# Mutations in a nanobody designed against a CoA-binding protein

The target was a CoA-binding protein from Candidatus Thermoplasmatota, or possibly one domain of it. Its site spanned helices and adjoining loops, with hydrophobic side chains bordered by arginines and glutamates. The binder was a 116-residue nanobody, numbered sequentially along its chain. Nothing was assayed: every structure and every effect on binding was predicted by a model.

Target sequence: MALITQPQQVRRIAREAEVVAVVGMSLNRERSSYNIADRVRGLYRMYYVNPVYAGEEVRGETILSSLREVPEHIDIVDVFRNPRHVAPIMEEAVAVGGDVVWLQPGSESPEVIDAYRDKIDIIAHACLGVVVAGLS

Starting nanobody: QVQLVESGGGLVQPRGSLRLSCAASGFTFGLLEASWYRQAPGKEREMVSTIIFFKGRTNYSDSVKGRFTISRDNAKNTVYLHMNSLKPEDTAVYYCNARGLFEDPWGQGTQVTVSS

Folding the sequences together gives this model.
């Protein structure tokens, strides 16, 4: 379990993932968390997790209340949240056995990273959409 | 100046084959996804095939599955539609669409006509 910083490792994870759970996606189309998360739609098998919007739909998919409701193994937990709210997400990701937590820009906290880097693999300081667009 | 240019359309006999090309330029990053759509006279534009660029994963409408193949050349930023066993009902203008991180353009279309 580590903080993953090597660009080739980051690219490999993005290329090989099949299941992505997006946590904290806004339904407000003017927010970057909506727009950036939406740009990778259909590239992976997507699950959307947001307790505030649980039961509503995004792109025809029902929003789940927690990672515990995702019915299959999660390759990437893709996080769009204020850093002060990220620790509970890390606990859920560890509990469900997700492979990697991807902290999108704006979701990083050095304290949270240090607390969880021995418990689950973490990517930070990178945008999944940018990485994927560069894989071709 | 994001641009998609389709080519390869034309007149073909039933059961014939064509290869359509869609050349992409001006995208800030590489392509995420590309698609072929078609529109026959008096009908709604419909999806024909899609490809996810970094994985090569493809999807097809039921009407073309087994007859058409979508492929890509990453080095050339080009998408192909290989059309086999063509039928008169495949007659349409074929449009390319591509999705980048910031871009979602359409091409101008290329006519495919299948005559008896």
């Amino acid at each position: 379990m580590a903080l993953i910083t090597q660009p080739q490792q980051v690219r490999r994870i993005a290329r090989e993932a099949e299941v992505v759970a997006v946590v904290g996606m806004s339904l407000n189309r003017e927010r970057s968390s909506y727009n950036i998360a939406d740009r990778v739609r259909g590239l992976y098998r997507m699950y959307y997790v947001n307790p505030v919007y649980a039961g509503e739909e995004v792109r025809g998919e029902t929003i789940l209340s927690s990672l515990r409701e995702v019915p299959e193994h999660i390759d990437i937990v893709d996080v769009f949240r204020n850093p002060r709210h990220v620790a509970p997400i890390m606990e859920e990701a560890v509990a469900v056995g997700g492979d990697v937590v991807w902290l999108q820009p704006g979701s990083e906290s050095p304290e949270v990273i240090d607390a969880y880097r021995d418990k689950i693999d973490i990517i930070a300081h990178a945008c999944l959409g940018v990485v994927v667009a560069g894989l071709s | 100046q994001v641009q998609l240019v389709e080519s390869g359309g034309g007149l073909v006999q039933p059961r014939g084959s064509l290869r359509l090309s869609c050349a992409a330029s001006g995208f800030t990053f590489g392509l995420l996804e590309a698609s072929w759509y078609r529109q026959a006279p008096g009908k709604e534009r419909e999806m024909v095939s899609t490809i996810i660029f970094f994985k090569g994963r493809t999807n097809y409408s039921d009407s073309v599955k087994g007859r058409f193949t979508i492929s890509r050349d990453n080095a050339k930023n080009t998408v192909y539609l290989h059309m086999n066993s063509l039928k008169p009902e495949d007659t349409a203008v074929y449009y390319c669409n591509a999705r980048g991180l910031f871009e979602d353009p359409w091409g101008q279309g290329t006519q495919v006509t299948v005559s008896s």

Each candidate was made from, and compared with, the working design, meaning the best up to that point. All mutations were in the nanobody.

## Candidate 1: glycine 30 to methionine, leucine 101 to glutamate

Gly30 in CDR1 shared a backbone hydrogen bond with target Ala133. Leu101 in CDR3 lay against target Arg39, Gly129 and Val130, and its backbone hydrogen-bonded to Arg39. Built from the starting design, this variant was predicted to be by far the weaker binder. No reliable complex emerged. Methionine may have crowded a close backbone approach, or glutamate may have suited the largely nonpolar surface poorly.

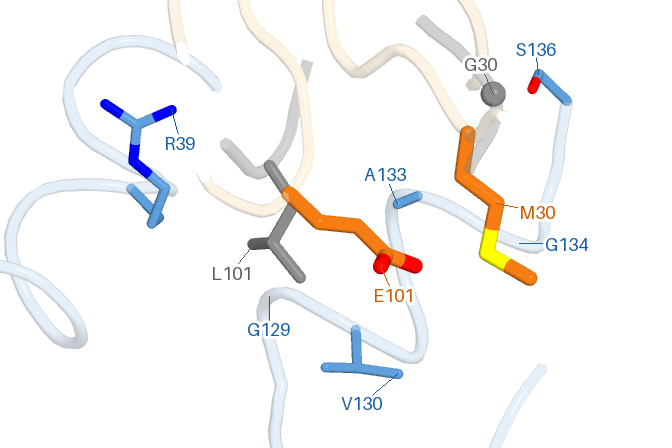
Glu101 and Met30 near target Arg39, Val130 and Ala133, with old side chains gray, new ones orange and target residues blue. The close-ups each come from a single predicted structure, whose polar contacts are dashed; the text follows the consensus of the predictions, so the two can differ.

## Candidate 2: phenylalanine 54 to isoleucine, lysine 55 to aspartate

In CDR2, Phe54 nestled among target Arg15, Leu43, Tyr44, Val132 and Leu135. Lys55 formed a salt bridge with target Glu18, hydrogen-bonded to the Ala17 backbone and rested on Tyr44. Predicted affinity was much lower than the working design's. The model could not place the variant confidently. Isoleucine probably filled less of the hydrophobic patch, while aspartate could repel Glu18.

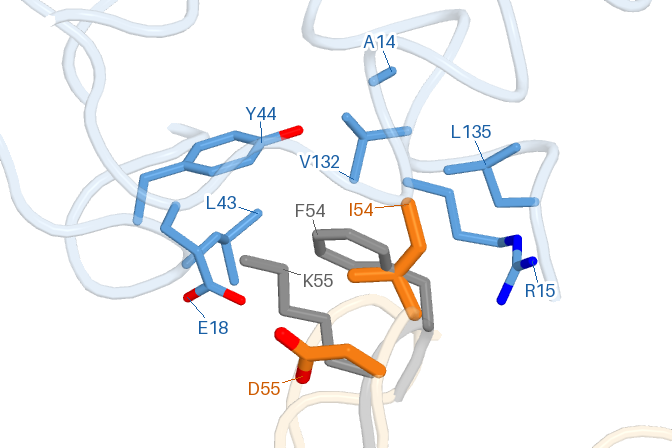
Ile54 and Asp55, overlaid on the earlier pose, near target Glu18, Leu43 and Tyr44.

## Candidate 3: isoleucine 52 to tryptophan, lysine 55 to glutamate, arginine 99 to aspartate

Ile52 in CDR2 touched target Leu43, and Lys55 paired with target Glu18. Arg99 in CDR3 hydrogen-bonded to the backbones of target Arg39 and Arg41, despite lying near the latter's positive charge. Following these mutations, modelled binding was sharply reduced, with no dependable pose. Tryptophan's bulk or either charge reversal could have been responsible. Aspartate might seem a match for arginines, but its side chain cannot donate hydrogen bonds to backbone carbonyls.

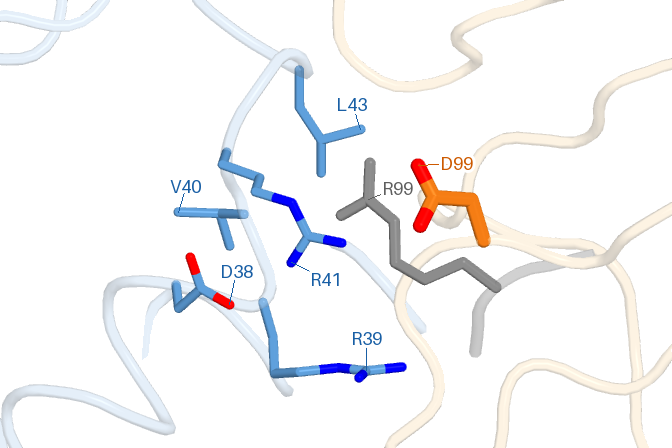
Asp99, overlaid on the earlier pose, near target Asp38, Arg39 and Arg41.

## Candidate 4: lysine 55 to tyrosine, leucine 101 to glutamate

Lys55 engaged target Glu18 at one side of the site, and Leu101 covered target Gly129 and Val130 at another. The resulting variant was computed to be a far weaker binder than the working design. Its placement was uncertain. Tyrosine could not supply the salt bridge, and glutamate again put charge on a nonpolar surface; either might have sufficed.

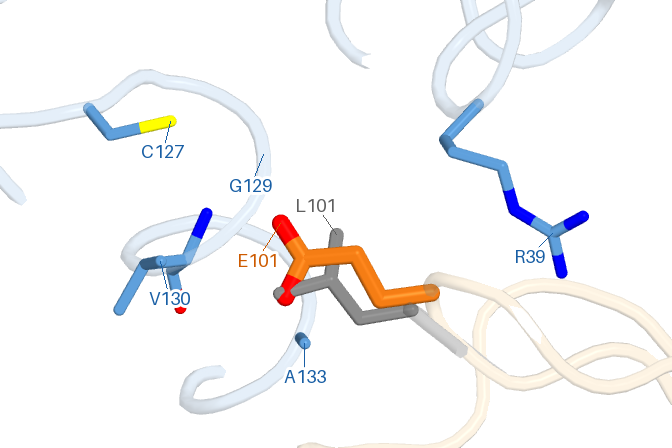
Glu101, overlaid on the earlier pose, near target Arg39, Gly129 and Val130.

## Candidate 5: leucine 32 to serine, lysine 55 to methionine

Leu32 in CDR1 contacted target Leu43, Val132 and Ala133, while Lys55 bonded to target Ala17 and Glu18. Expected affinity was far below that of the working design, and no convincing complex formed. Serine probably left hydrophobic surface uncovered. Methionine retained much of lysine's length but lacked its charged, hydrogen-bonding tip.

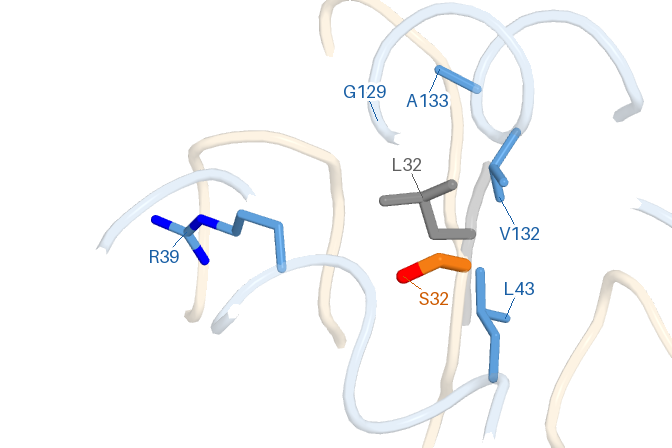
Ser32 near target Leu43, Val132 and Ala133.

## Candidate 6: phenylalanine 54 to isoleucine, leucine 101 to threonine

Phe54 occupied the patch around target Tyr44 and Leu135, and Leu101 lay over target Val130. After these mutations, predicted binding was greatly reduced. The pose was unresolved even with Lys55 intact and no charge altered. Both replacements were smaller and beta-branched, suggesting that size and shape mattered at one or both positions.

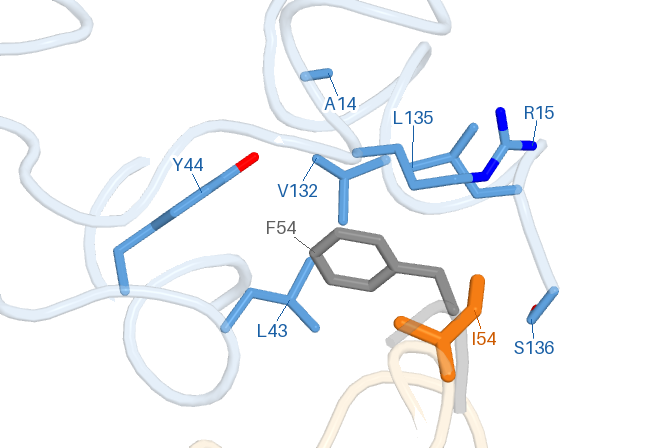
Ile54 near target Leu43, Tyr44, Val132 and Leu135.

## Candidate 7: phenylalanine 54 to glutamate, glycine 100 to aspartate, glutamate 103 to tryptophan

Phe54 met the target's hydrophobic patch, while Gly100 and Glu103 in CDR3 made backbone hydrogen bonds to target Arg39. This variant of the working design was modelled as much the weaker binder, without a trustworthy pose. Burying glutamate beside target Leu43 and Val132 was a plausible cause, although the CDR3 mutations could also have contributed.

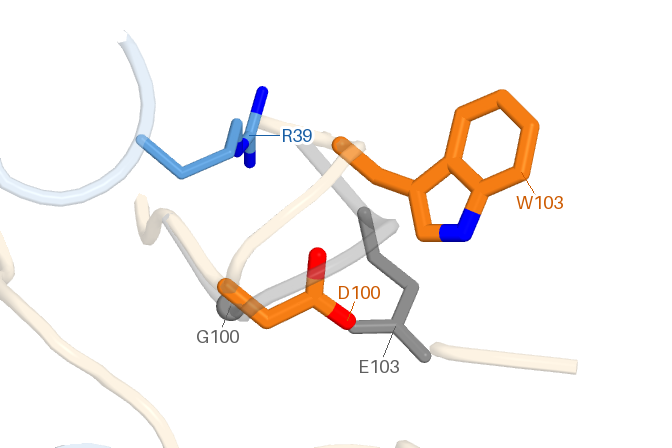
Trp103 and Asp100, overlaid on the earlier pose, near target Arg39.

## Candidate 8: lysine 55 to tryptophan, phenylalanine 102 to glutamine

Lys55 held its salt bridge to target Glu18, whereas Phe102 in CDR3 only grazed target Arg39. Computed affinity was much lower than the working design's, and the binding mode was undetermined. Losing lysine seemed the likelier cause, since it had been far more engaged and a neutral ring could not replace its charge.

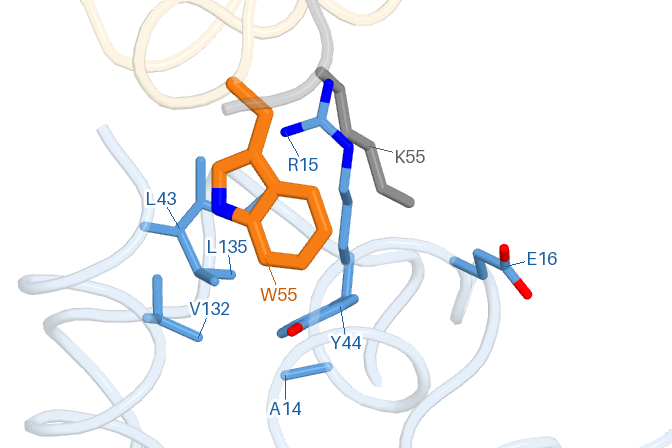
Trp55 near target Arg15, Leu43 and Tyr44.

## Candidate 9: glycine 100 to serine, phenylalanine 102 to asparagine

Gly100 made a backbone hydrogen bond to target Arg39, which Phe102 scarcely reached. Following these mutations, predicted binding was enhanced, and this became the working design.

Ser100 and Asn102 made much the same contacts as their predecessors. Elsewhere, Leu32 gained contact with target Arg39, Leu101 with Ala133, and Lys55 with the Arg15 backbone. Phe29 lost its packing on target Val130 and Ala133, and Arg57 its bond to the Leu43 backbone. Serine may have steadied the loop, or asparagine better suited an exposed position.

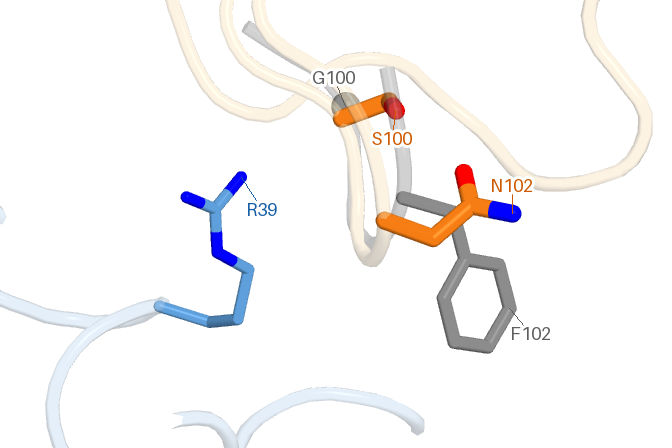
Ser100 and Asn102 near target Arg39.

## Candidate 10: glycine 30 to asparagine, leucine 32 to tyrosine, lysine 55 to asparagine

Gly30 now only brushed target Ala133. Leu32 sat among target Arg39, Leu43, Val132 and Ala133, and Lys55 bonded to Arg15, Ala17 and Glu18. Built from the new working design, the variant was predicted to bind far more weakly. It found no credible pose. Tyrosine may have been too large for its space, and asparagine at 55 lacked lysine's reach and charge.

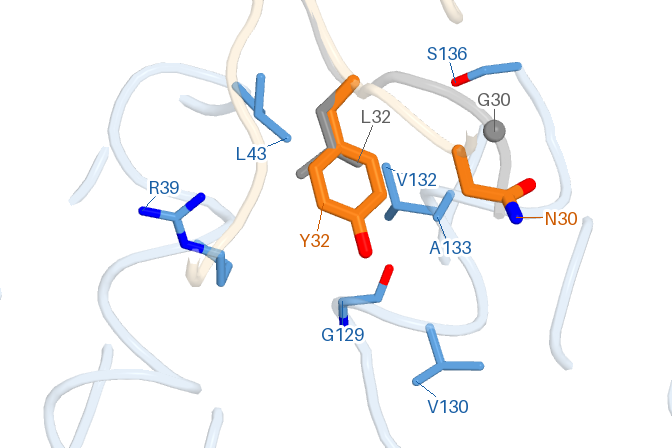
Tyr32 and Asn30, overlaid on the earlier pose, near target Leu43, Val132 and Ala133.

## Candidate 11: glutamate 33 to methionine, aspartate 104 to glutamate

Glu33 in CDR1 had no persistent target contact, and Asp104 in CDR3 formed a salt bridge with target Arg39. Predicted affinity was similar to that of the working design, which was retained.

Met33 reached target Leu43, Glu104 paired with Arg41 instead, and the Leu101 backbone bonded to Arg39. However, Leu32 lost contact with target Arg39, Phe53 with Ser136, and Lys55 with the Arg15 backbone. Gains and losses apparently balanced.

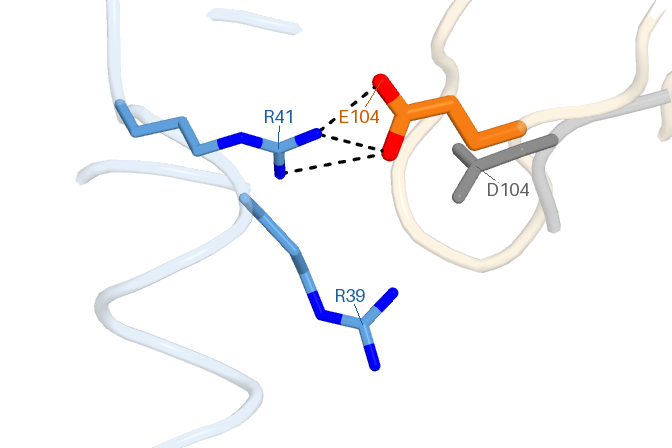
Glu104 near target Arg39 and Arg41.

## Candidate 12: glycine 56 to aspartate, glutamate 103 to glycine, aspartate 104 to glutamate

Gly56 in CDR2 had no lasting target contact, Glu103 lay at the fringe of target Arg39, and Asp104 paired with that arginine. With these mutations, modelled binding was enhanced, and all were carried forward.

Neither Asp56 nor Gly103 engaged the target steadily, and Glu104 switched to Arg41. Phe29 regained target Val130, framework Asn74 hydrogen-bonded to the Ser136 backbone, and the Leu101 backbone bonded to Arg39, though Lys55 lost its Arg15 bond. The mutated residues' own contacts did not explain the gain; altered loop conformations might.

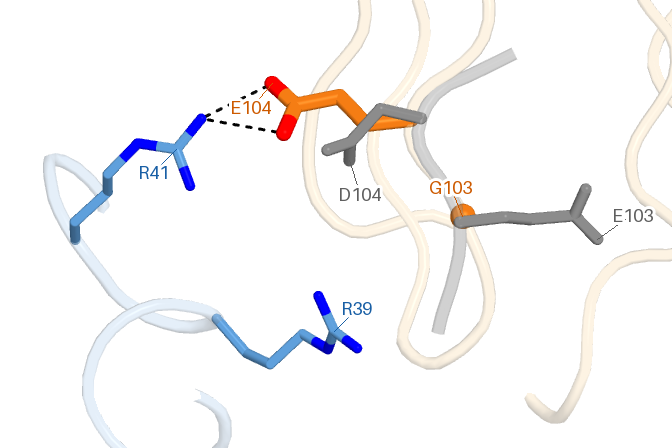
Glu104 and Gly103 near target Arg39 and Arg41.

## Candidate 13: phenylalanine 29 to isoleucine, glutamate 104 to aspartate

Phe29 in CDR1 rested on target Val130 and Ala133, and Glu104 paired with target Arg41. This variant was predicted to be the stronger binder and replaced the working design.

Ile29 touched only Ala133, while Asp104 bridged both Arg39 and Arg41; Leu101 lost its contacts with Arg39. The shorter acid may have sat better between the arginines, or isoleucine may have fitted the helix surface more comfortably.

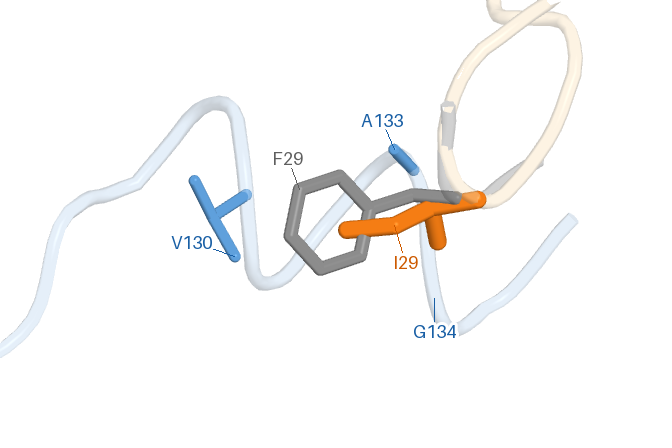
Ile29 near target Val130, Ala133 and Gly134.

## Candidate 14: isoleucine 29 to phenylalanine, serine 100 to glycine, aspartate 104 to glutamate

Ile29 contacted target Ala133, the Ser100 backbone bonded to target Arg39, and Asp104 bridged Arg39 and Arg41. Computed affinity was lower than that of the working design, which stood.

Phe29 and Glu104 kept the same partners, so bridging both arginines did not ensure the better result. Gly100 barely reached Arg39, which bonded to the Leu101 backbone instead. A more flexible loop was a possible explanation.

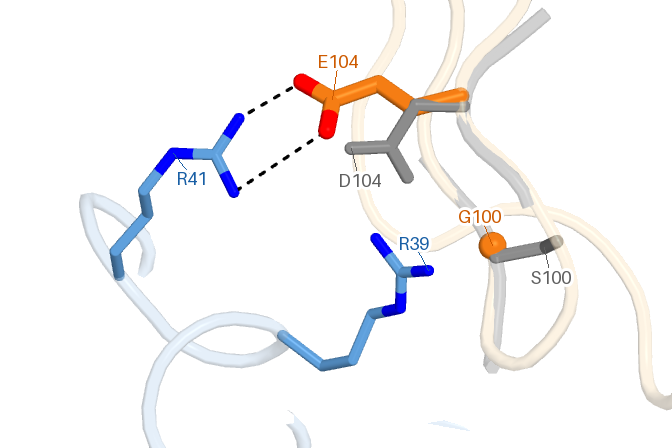
Glu104 and Gly100 near target Arg39 and Arg41.

## Candidate 15: serine 100 to glycine, glycine 103 to glutamate, aspartate 104 to glutamate

Ser100 hydrogen-bonded to target Arg39, Gly103 skimmed it, and Asp104 paired with both it and Arg41. Following these mutations, predicted binding was reduced, and they were discarded.

Gly100 and Glu103 had no stable target contact, and Glu104 kept only Arg41. Leu101 and Asn102 gained contacts with target Arg39, but Leu32 and Arg99 lost their packing against it, and Leu101 left Ala133. As in candidate 14, glycine 100 and glutamate 104 came together, so their effects could not be separated.

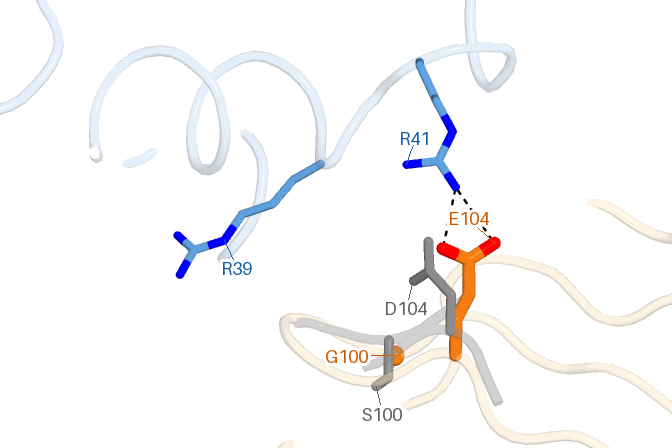
Glu104 and Gly100 beside target Arg39 and Arg41.

## The final design

Candidate 13 was the best overall, with a confidently modelled interface and far better predicted binding than the starting nanobody. It differed from the start by Ile29, Asp56, Ser100, Asn102 and Gly103.

Final nanobody: QVQLVESGGGLVQPRGSLRLSCAASGFTIGLLEASWYRQAPGKEREMVSTIIFFKDRTNYSDSVKGRFTISRDNAKNTVYLHMNSLKPEDTAVYYCNARSLNGDPWGQGTQVTVSS

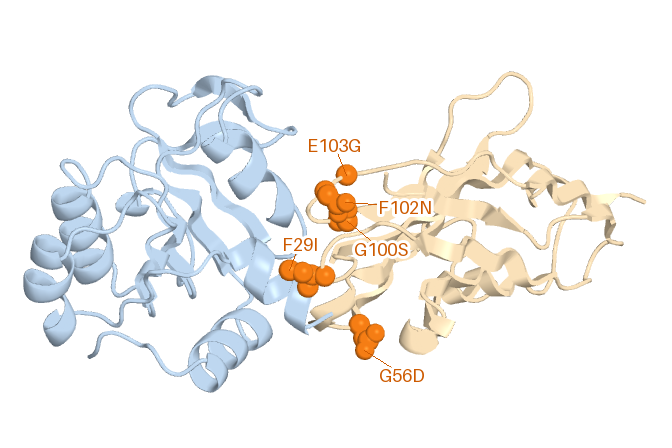
The final complex, with the target pale blue, the nanobody pale orange and side chains differing from the start as orange spheres.

## What the target wanted from a binder

The predictions favored a hydrophobic center: an aromatic ring at nanobody position 54 against target Leu43, Tyr44, Val132 and Leu135, and leucine-sized side chains at 32 and 101 along the helix bearing Val130 and Ala133. Ile52 and Ile29 extended this packing.

Around it, they favored long, positive side chains: Lys55 for target Glu18 and nearby backbone, and Arg99 for the backbones of Arg39 and Arg41. A small polar Ser100, bonded to Arg39 through its backbone, and an acidic Asp104 beside both arginines completed the preferred arrangement.

The predictions argued against removing the charge at 55, shrinking or charging the hydrophobic center, or adding bulky rings at 32 or 52. Gains came from mutations at the margins of the interface. Because every candidate combined mutations, each positional preference remained an inference.